Side-chain changes in a nanobody designed against toluene-4-monooxygenase protein B

The target is protein B of the bacterial toluene-4-monooxygenase system. The site of interest is a largely hydrophobic strand, together with nearby loops and the edge of a helix.

Target sequence: MALFPLQANFRGDFVVLLIPVDDGDDMSIVADKVAQHAVGLRVAEKSAPKCVYYNGRELPSSMTVAQSGIQPMDWIEVAYV

Starting nanobody (VHH) sequence: EVQLVESGGGVVQPGGSLRLSCAASGFISSNDVMYWYRQAAGIERELIASIFRGDGTVYADSVKGRFTISRDNSENTMYLQMNSLRAEDTGLYYCVKVDGRLVGLTIMLNNRHWGQGTLVTVSS

All structures and outcomes here are computed predictions, not laboratory measurements. Residues are numbered sequentially along each chain, not by an antibody scheme.

At the start, the binder's CDR3 lies along the target strand, with Ile107 and Leu109 making backbone hydrogen bonds to target Leu18 and Val16, respectively. CDR2 sits against target Pro5, Pro72 and Met73. Each step changes binder residues in the current lead, the best design so far, and is judged against it.

Step 1 is Ser50Glu + Leu109Phe. Ser50, in CDR2, grazes target Met73, while Leu109 rests on target Val16 and Leu18. The variant is a far poorer predicted binder, with no reliable placement on the target. A charge near methionine or an oversized ring on the strand could be responsible.

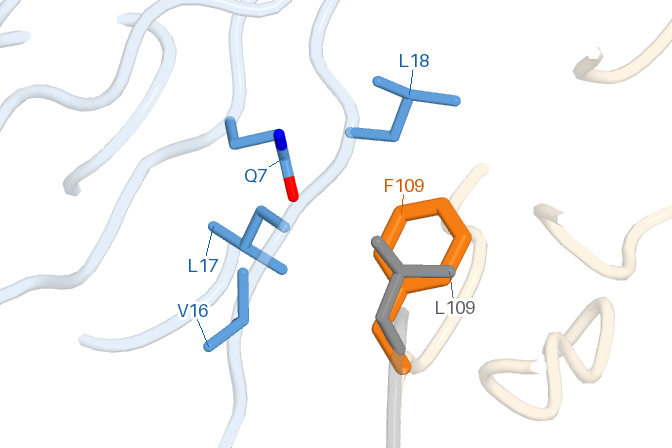
Leu109Phe, laid onto the earlier pose, with the old side chain gray, the new one orange and target Gln7, Val16, Leu17 and Leu18 blue. Dashes in these pictures mark polar contacts in a single prediction; a bond that most other predictions lack is treated as absent in the text.

Step 2, Ser50Thr + Phe52Gly, alters Ser50 again, along with the CDR2 ring that covers target Pro5 and Met73. The modelled interface deteriorates sharply, and no dependable pose emerges. Losing the ring seems more disruptive than adding a methyl group, though the two are not separated.

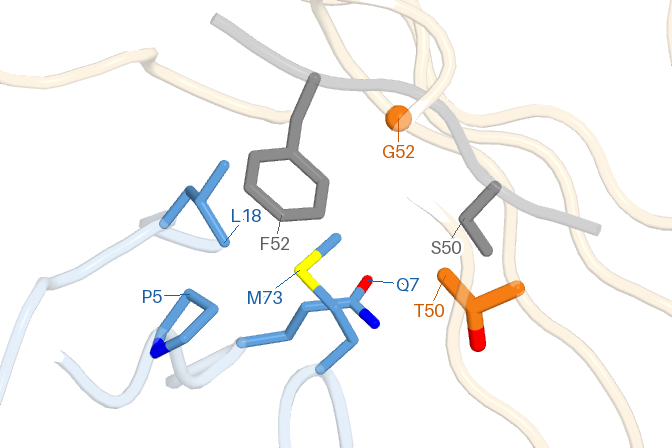
Ser50Thr + Phe52Gly beside target Pro5, Gln7, Leu18 and Met73.

Step 3 is Val58Ile + Met108Gln + Leu109Asp. Val58, in CDR2, touches target Pro72 and Met73, Met108 touches target Val15 and Leu17, and Leu109 sits on the strand. The set is predicted to be very harmful. The binding geometry becomes uncertain, plausibly because polar groups replace hydrophobic ones over a greasy surface.

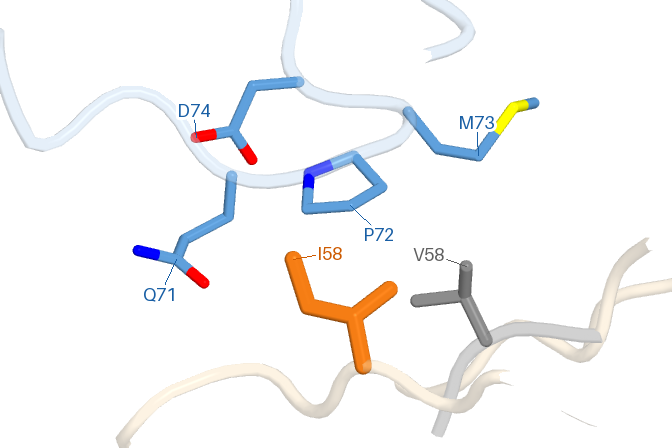
Val58Ile near target Gln71, Pro72, Met73 and Asp74.

Step 4, Arg53Pro + Gly56Phe, changes two CDR2 residues that have no consistent target contact. The modelled interface improves greatly, and this variant becomes the current lead. Pro53 meets target Leu18, and Phe56 covers target Pro72 and Met73. Binder Phe52 trades target Pro5 for Gln7, and binder Val58 leaves target Pro72. Newly buried hydrophobic surface probably explains the gain, which belongs to the pair.

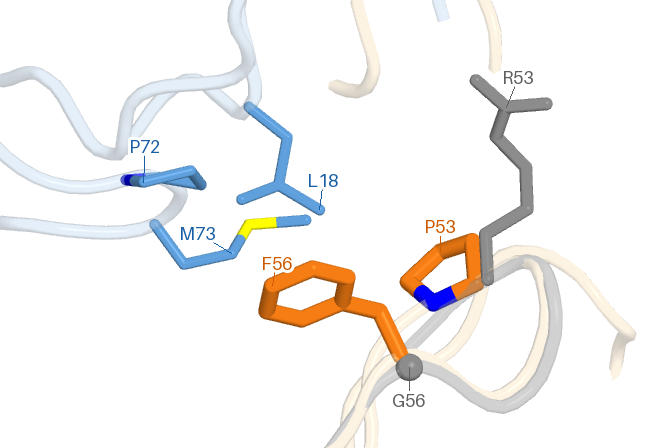
Arg53Pro + Gly56Phe with target Leu18, Pro72 and Met73, the old binder laid onto the new pose.

Step 5 is Tyr35Val + Phe52Leu + Phe56Ile. Tyr35, in CDR1, brushes target Gln7, Phe52 touches target Gln7, Leu18 and Met73, and Phe56 covers target Pro72 and Met73. The result is a much poorer predicted binder. Val35 has no steady partner, Leu52 lies on target Pro5 and Met73, and Ile56 moves to target Leu3. Several contacts along the strand also disappear, suggesting that the smaller side chains let the binder shift.

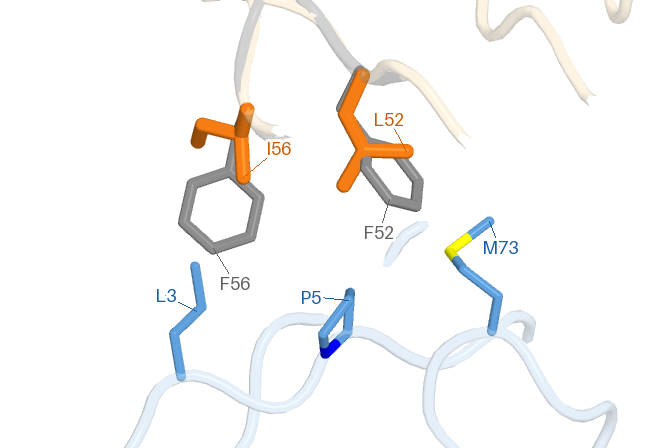
Phe52Leu + Phe56Ile with target Leu3, Pro5 and Met73, the old binder laid onto the new pose.

Step 6, Phe52Asn + Phe56Leu + Val103Met, replaces the same two rings around target Met73 and a CDR3 valine with no regular contact. The modelled interface deteriorates badly. Asn52 and Leu56 reach only target Met73, and Met103 gains no partner. The rings likely cover a breadth of surface that these replacements cannot.

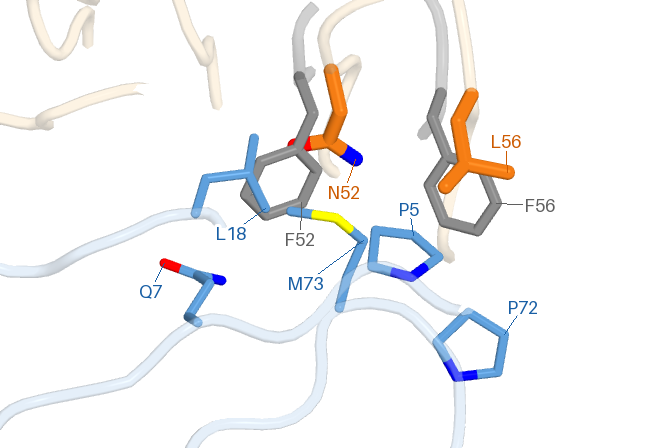
Phe52Asn + Phe56Leu among target Gln7, Leu18, Pro72 and Met73.

Step 7 is Phe52Tyr + Thr106Trp + Asn110Ser. Phe52 lies among target Gln7, Leu18 and Met73. In CDR3, Thr106 touches target Leu17 and Ile19 and hydrogen-bonds to target His37 on the helix, while Asn110 meets target Phe14. These changes are predicted to be severely harmful, leaving no trustworthy pose. Crowding by tryptophan or by the tyrosine hydroxyl is a possible cause.

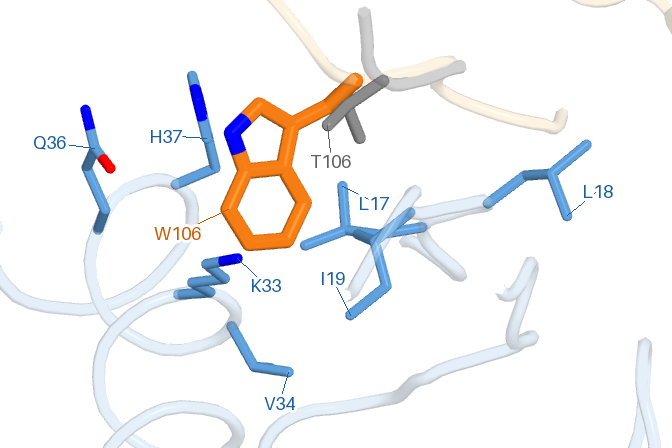
Thr106Trp near target Leu17, Ile19, Lys33, Val34 and His37.

Step 8, Thr106Gln + Met108Tyr + Asn110Lys, changes CDR3 residues that together touch target Phe14, Val15, Leu17, Ile19 and His37. This is a poorer predicted binder. Gln106 and Tyr108 both hydrogen-bond to target His37, but Gln106 misses target Leu17, Lys110 only skims target Phe14, and binder Leu105 leaves target Pro20. The added hydrogen bond apparently does not repay the other disturbances.

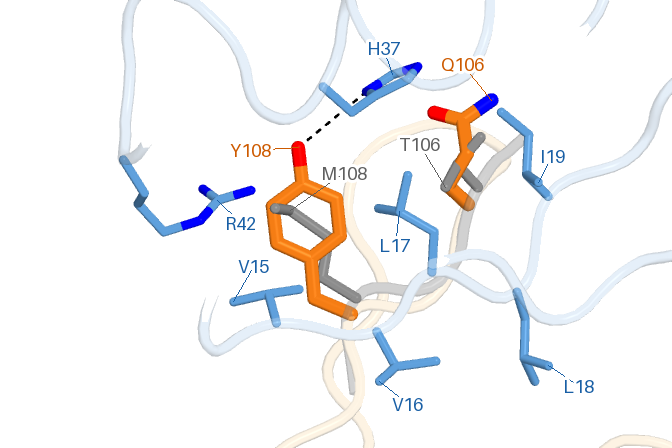
Thr106Gln + Met108Tyr with target Val15, Leu17, Ile19 and His37.

Step 9 is Met108Glu + Asn110Thr, where Met108 lies on target Val15 and Leu17, and Asn110 on target Phe14. The pair is predicted to be harmless but brings no gain, so it is not kept. Glu108 retains only target Val15, and Thr110 has no steady contact, which suggests that the lost packing is dispensable.

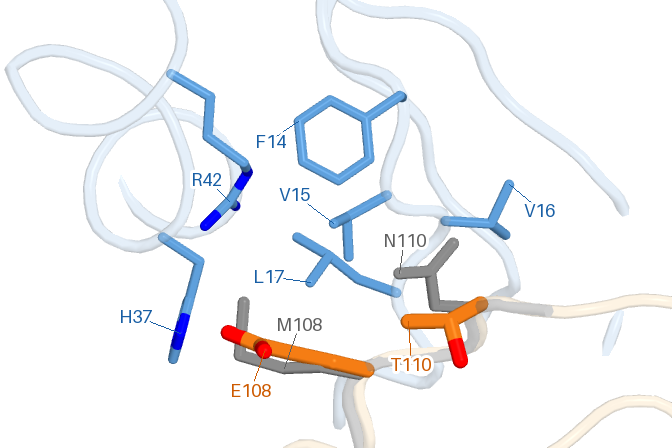
Met108Glu + Asn110Thr beside target Phe14, Val15, Leu17 and Arg42.

Step 10, Met108Arg + Leu109Ile, changes the neighbours that cover target Val15, Val16 and Leu17. The modelled interface deteriorates greatly, with no convincing arrangement of the chains. Arginine may be repelled by target Arg42, or isoleucine, which branches next to the backbone, may fit the strand poorly.

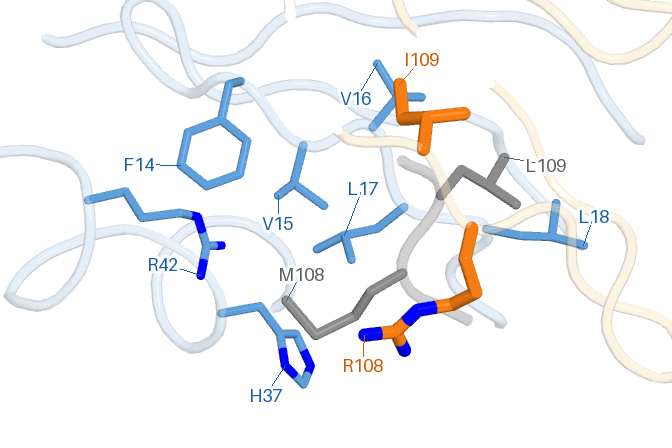
Met108Arg + Leu109Ile near target Val15, Val16, Leu17, Leu18 and Arg42.

Step 11 is Phe56Gly + Leu105Ile + Leu109Asn. Phe56 covers target Pro72 and Met73, Leu105 touches target Pro20, and Leu109 pairs with target Val16. A far poorer predicted binder results, and its position is unresolved. Stripping hydrophobic surface from both loops at once is the likely reason.

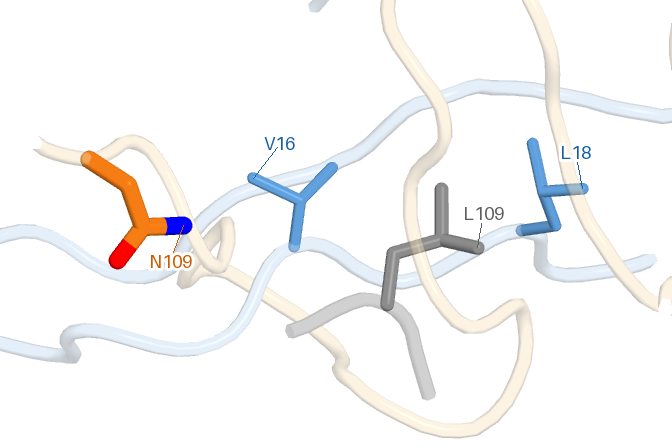
Leu109Asn, laid onto the earlier pose, with target Val16 and Leu18.

Step 12 is Val58Lys + Thr106Val + Met108Glu. Val58 now only grazes target Met73, Thr106 touches target Leu17, Ile19 and His37, and Met108 lies on target Val15 and Leu17. The set is predicted to be helpful, and joins Pro53 and Phe56 in the current lead. Lys58 lies against target Met73, hydrogen-bonds to the backbone of target Pro72 and forms a salt bridge with target Asp74. Glu108 bridges to target Arg42, while Val106 keeps target Ile19 and His37 without the hydrogen bond. Complementary charges probably contribute, although no change is tested alone.

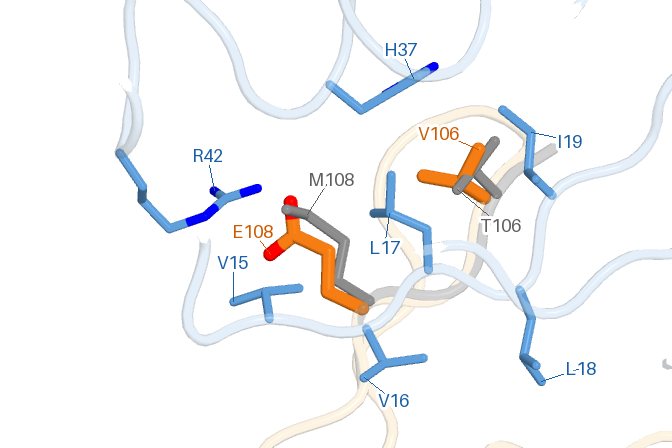
Thr106Val + Met108Glu with target Val15, Ile19, His37 and Arg42.

Step 13 is Phe56Ser + Lys58Tyr + Ile107Leu. Phe56 and Lys58 hold the target loop from Pro72 to Asp74, and Ile107 pairs with target Leu18. The modelled interface deteriorates steeply. Leu107 preserves the pairing, but Ser56 loses contact, Tyr58 keeps only target Met73, and binder Pro53 and Leu109 come off target Leu18. A weaker predicted grip on the loop may unsettle the wider interface.

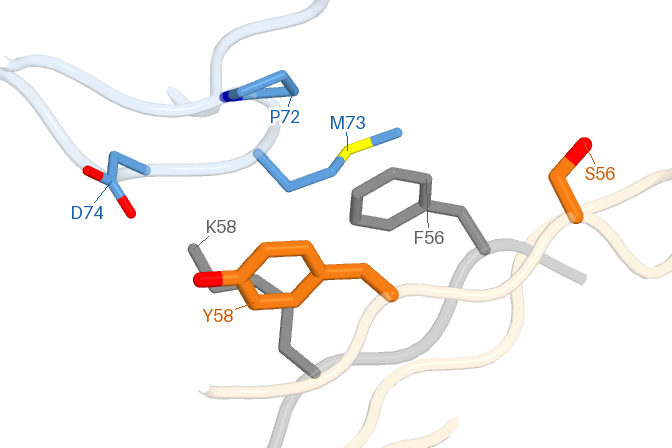
Phe56Ser + Lys58Tyr beside target Pro72, Met73 and Asp74.

Step 14, Lys58Tyr + Ile107Val, changes the partners of target Asp74 and Leu18 while leaving Phe56 in place. The pair is predicted to be harmful. Val107 keeps the same contacts, whereas Tyr58 rests on target Pro72 and Met73 without lysine's hydrogen bond or salt bridge. That polar loss is the likelier cause.

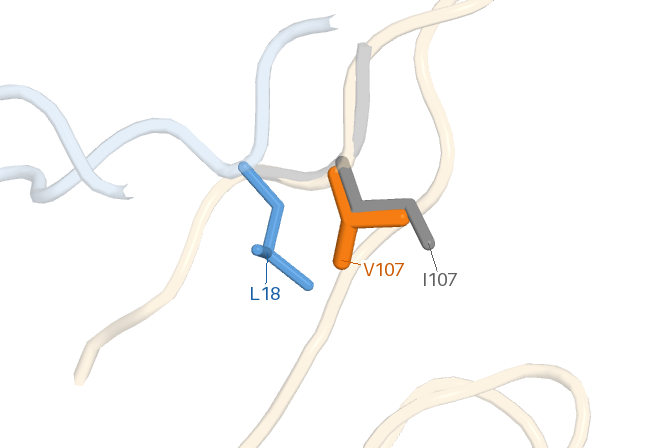
Ile107Val against target Leu18.

Step 15 is Pro53Phe + Phe56Ala + Glu108Leu. Pro53 touches target Leu18, Phe56 covers target Pro72 and Met73, and Glu108 meets target Val15 and Arg42. The variant is a much poorer predicted binder. Phe53 hardly reaches target Leu18, Ala56 has no partner, and Leu108 exchanges the salt bridge for packing against target Leu17. A ring at 53 seemingly cannot stand in for one at 56.

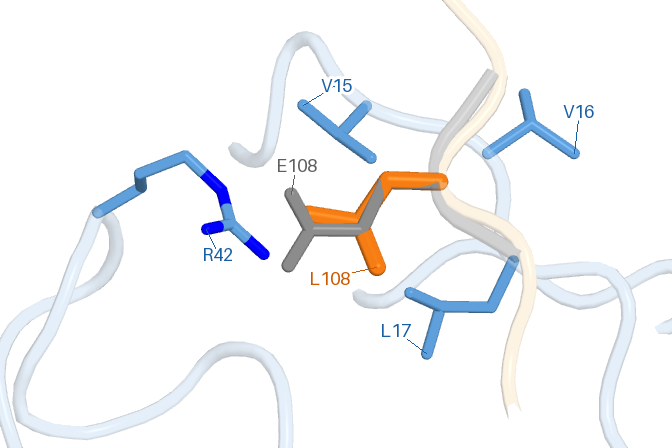
Glu108Leu near target Val15, Val16, Leu17 and Arg42.

Step 16 is Tyr35Trp + Val106Trp. Tyr35 brushes target Gln7, and Val106 sits against target Ile19 and His37. Together these are predicted to be very harmful. Trp35 makes no steady contact and Trp106 keeps valine's partners, so the contacts do not explain the drop, though excess bulk might.

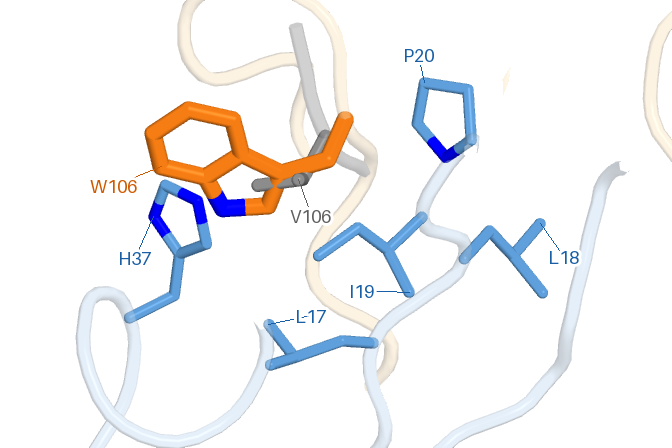
Val106Trp with target Leu17, Ile19, Pro20 and His37.

Step 17, Lys58His + Leu109Val, replaces the lysine bridging to target Asp74 and the leucine on target Val16 and Leu18. The modelled interface deteriorates severely, and the binder cannot be placed with confidence. Both new side chains are shorter and histidine is mostly uncharged, so both patches may suffer.

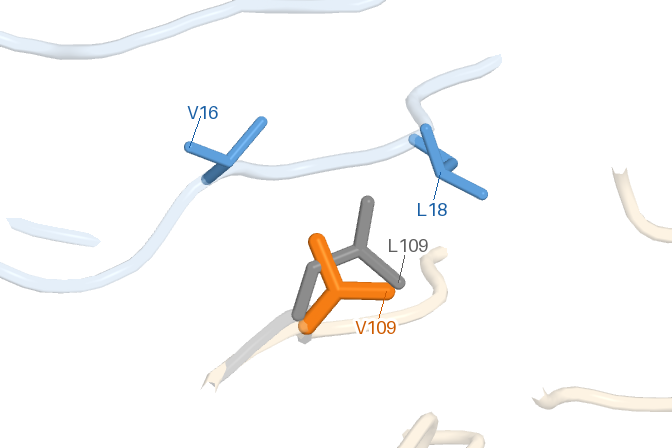
Leu109Val beside target Val16 and Leu18.

Step 18 is Val106Thr + Ile107Val + Asn110Ser. Val106 touches target Ile19 and His37, Ile107 target Leu18, and Asn110 target Phe14. The variant is about an equal predicted binder, and the current lead stays. Thr106 regains target Leu17 and the His37 hydrogen bond, and Val107 keeps the backbone pairing. Ser110 loses contact, and binder Glu108 loses its salt bridge. These gains and losses may cancel, or each may be small.

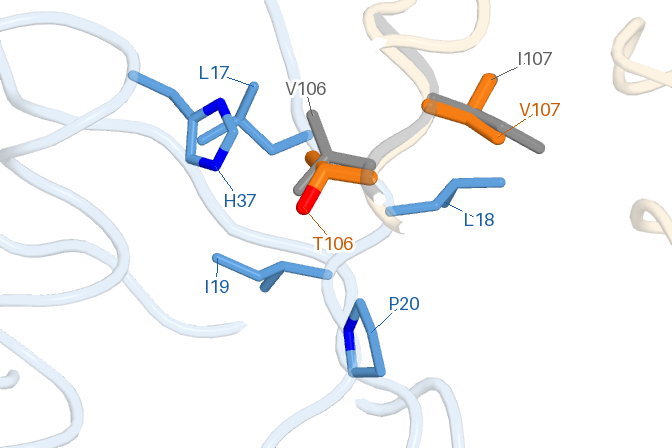
Val106Thr + Ile107Val with target Leu17, Leu18, Ile19 and His37.

The best design overall comes from step 12. It carries Arg53Pro + Gly56Phe + Val58Lys + Thr106Val + Met108Glu, has a confidently modelled interface, and is a far better predicted binder than the start.

Final sequence: EVQLVESGGGVVQPGGSLRLSCAASGFISSNDVMYWYRQAAGIERELIASIFPGDFTKYADSVKGRFTISRDNSENTMYLQMNSLRAEDTGLYYCVKVDGRLVGLVIELNNRHWGQGTLVTVSS

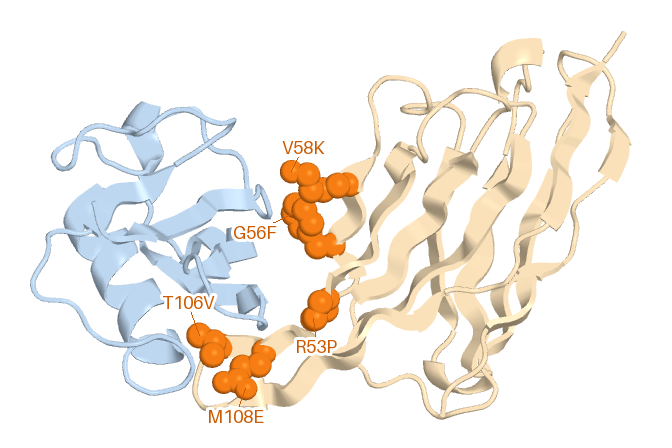
The final complex, with the target pale blue, the binder pale orange and side chains that differ from the start as orange spheres.

Against this target, the predictions favor a binder that holds two adjoining patches. In CDR2, they favor phenylalanines at 52 and 56 around target Met73, proline at 53 against target Leu18, and lysine at 58 reaching target Asp74. Every variant that replaces either ring is a far poorer predicted binder, and those replacing the lysine also fall behind. Since changes always come in groups, these preferences are inferences.

In CDR3, the predictions favor backbone pairing with the target strand through binder positions 107 and 109. Position 107 appears to accept isoleucine or valine, but 109 appears to need leucine, as every variant replacing it lacks a reliable pose. A compact valine or threonine suits 106. Glutamate suits 108, near target Arg42, although its salt bridge seems optional, and 110 tolerates small polar residues. The predictions argue against shrinking the CDR2 rings, placing tryptophan at 106, or making even conservative substitutions at 109.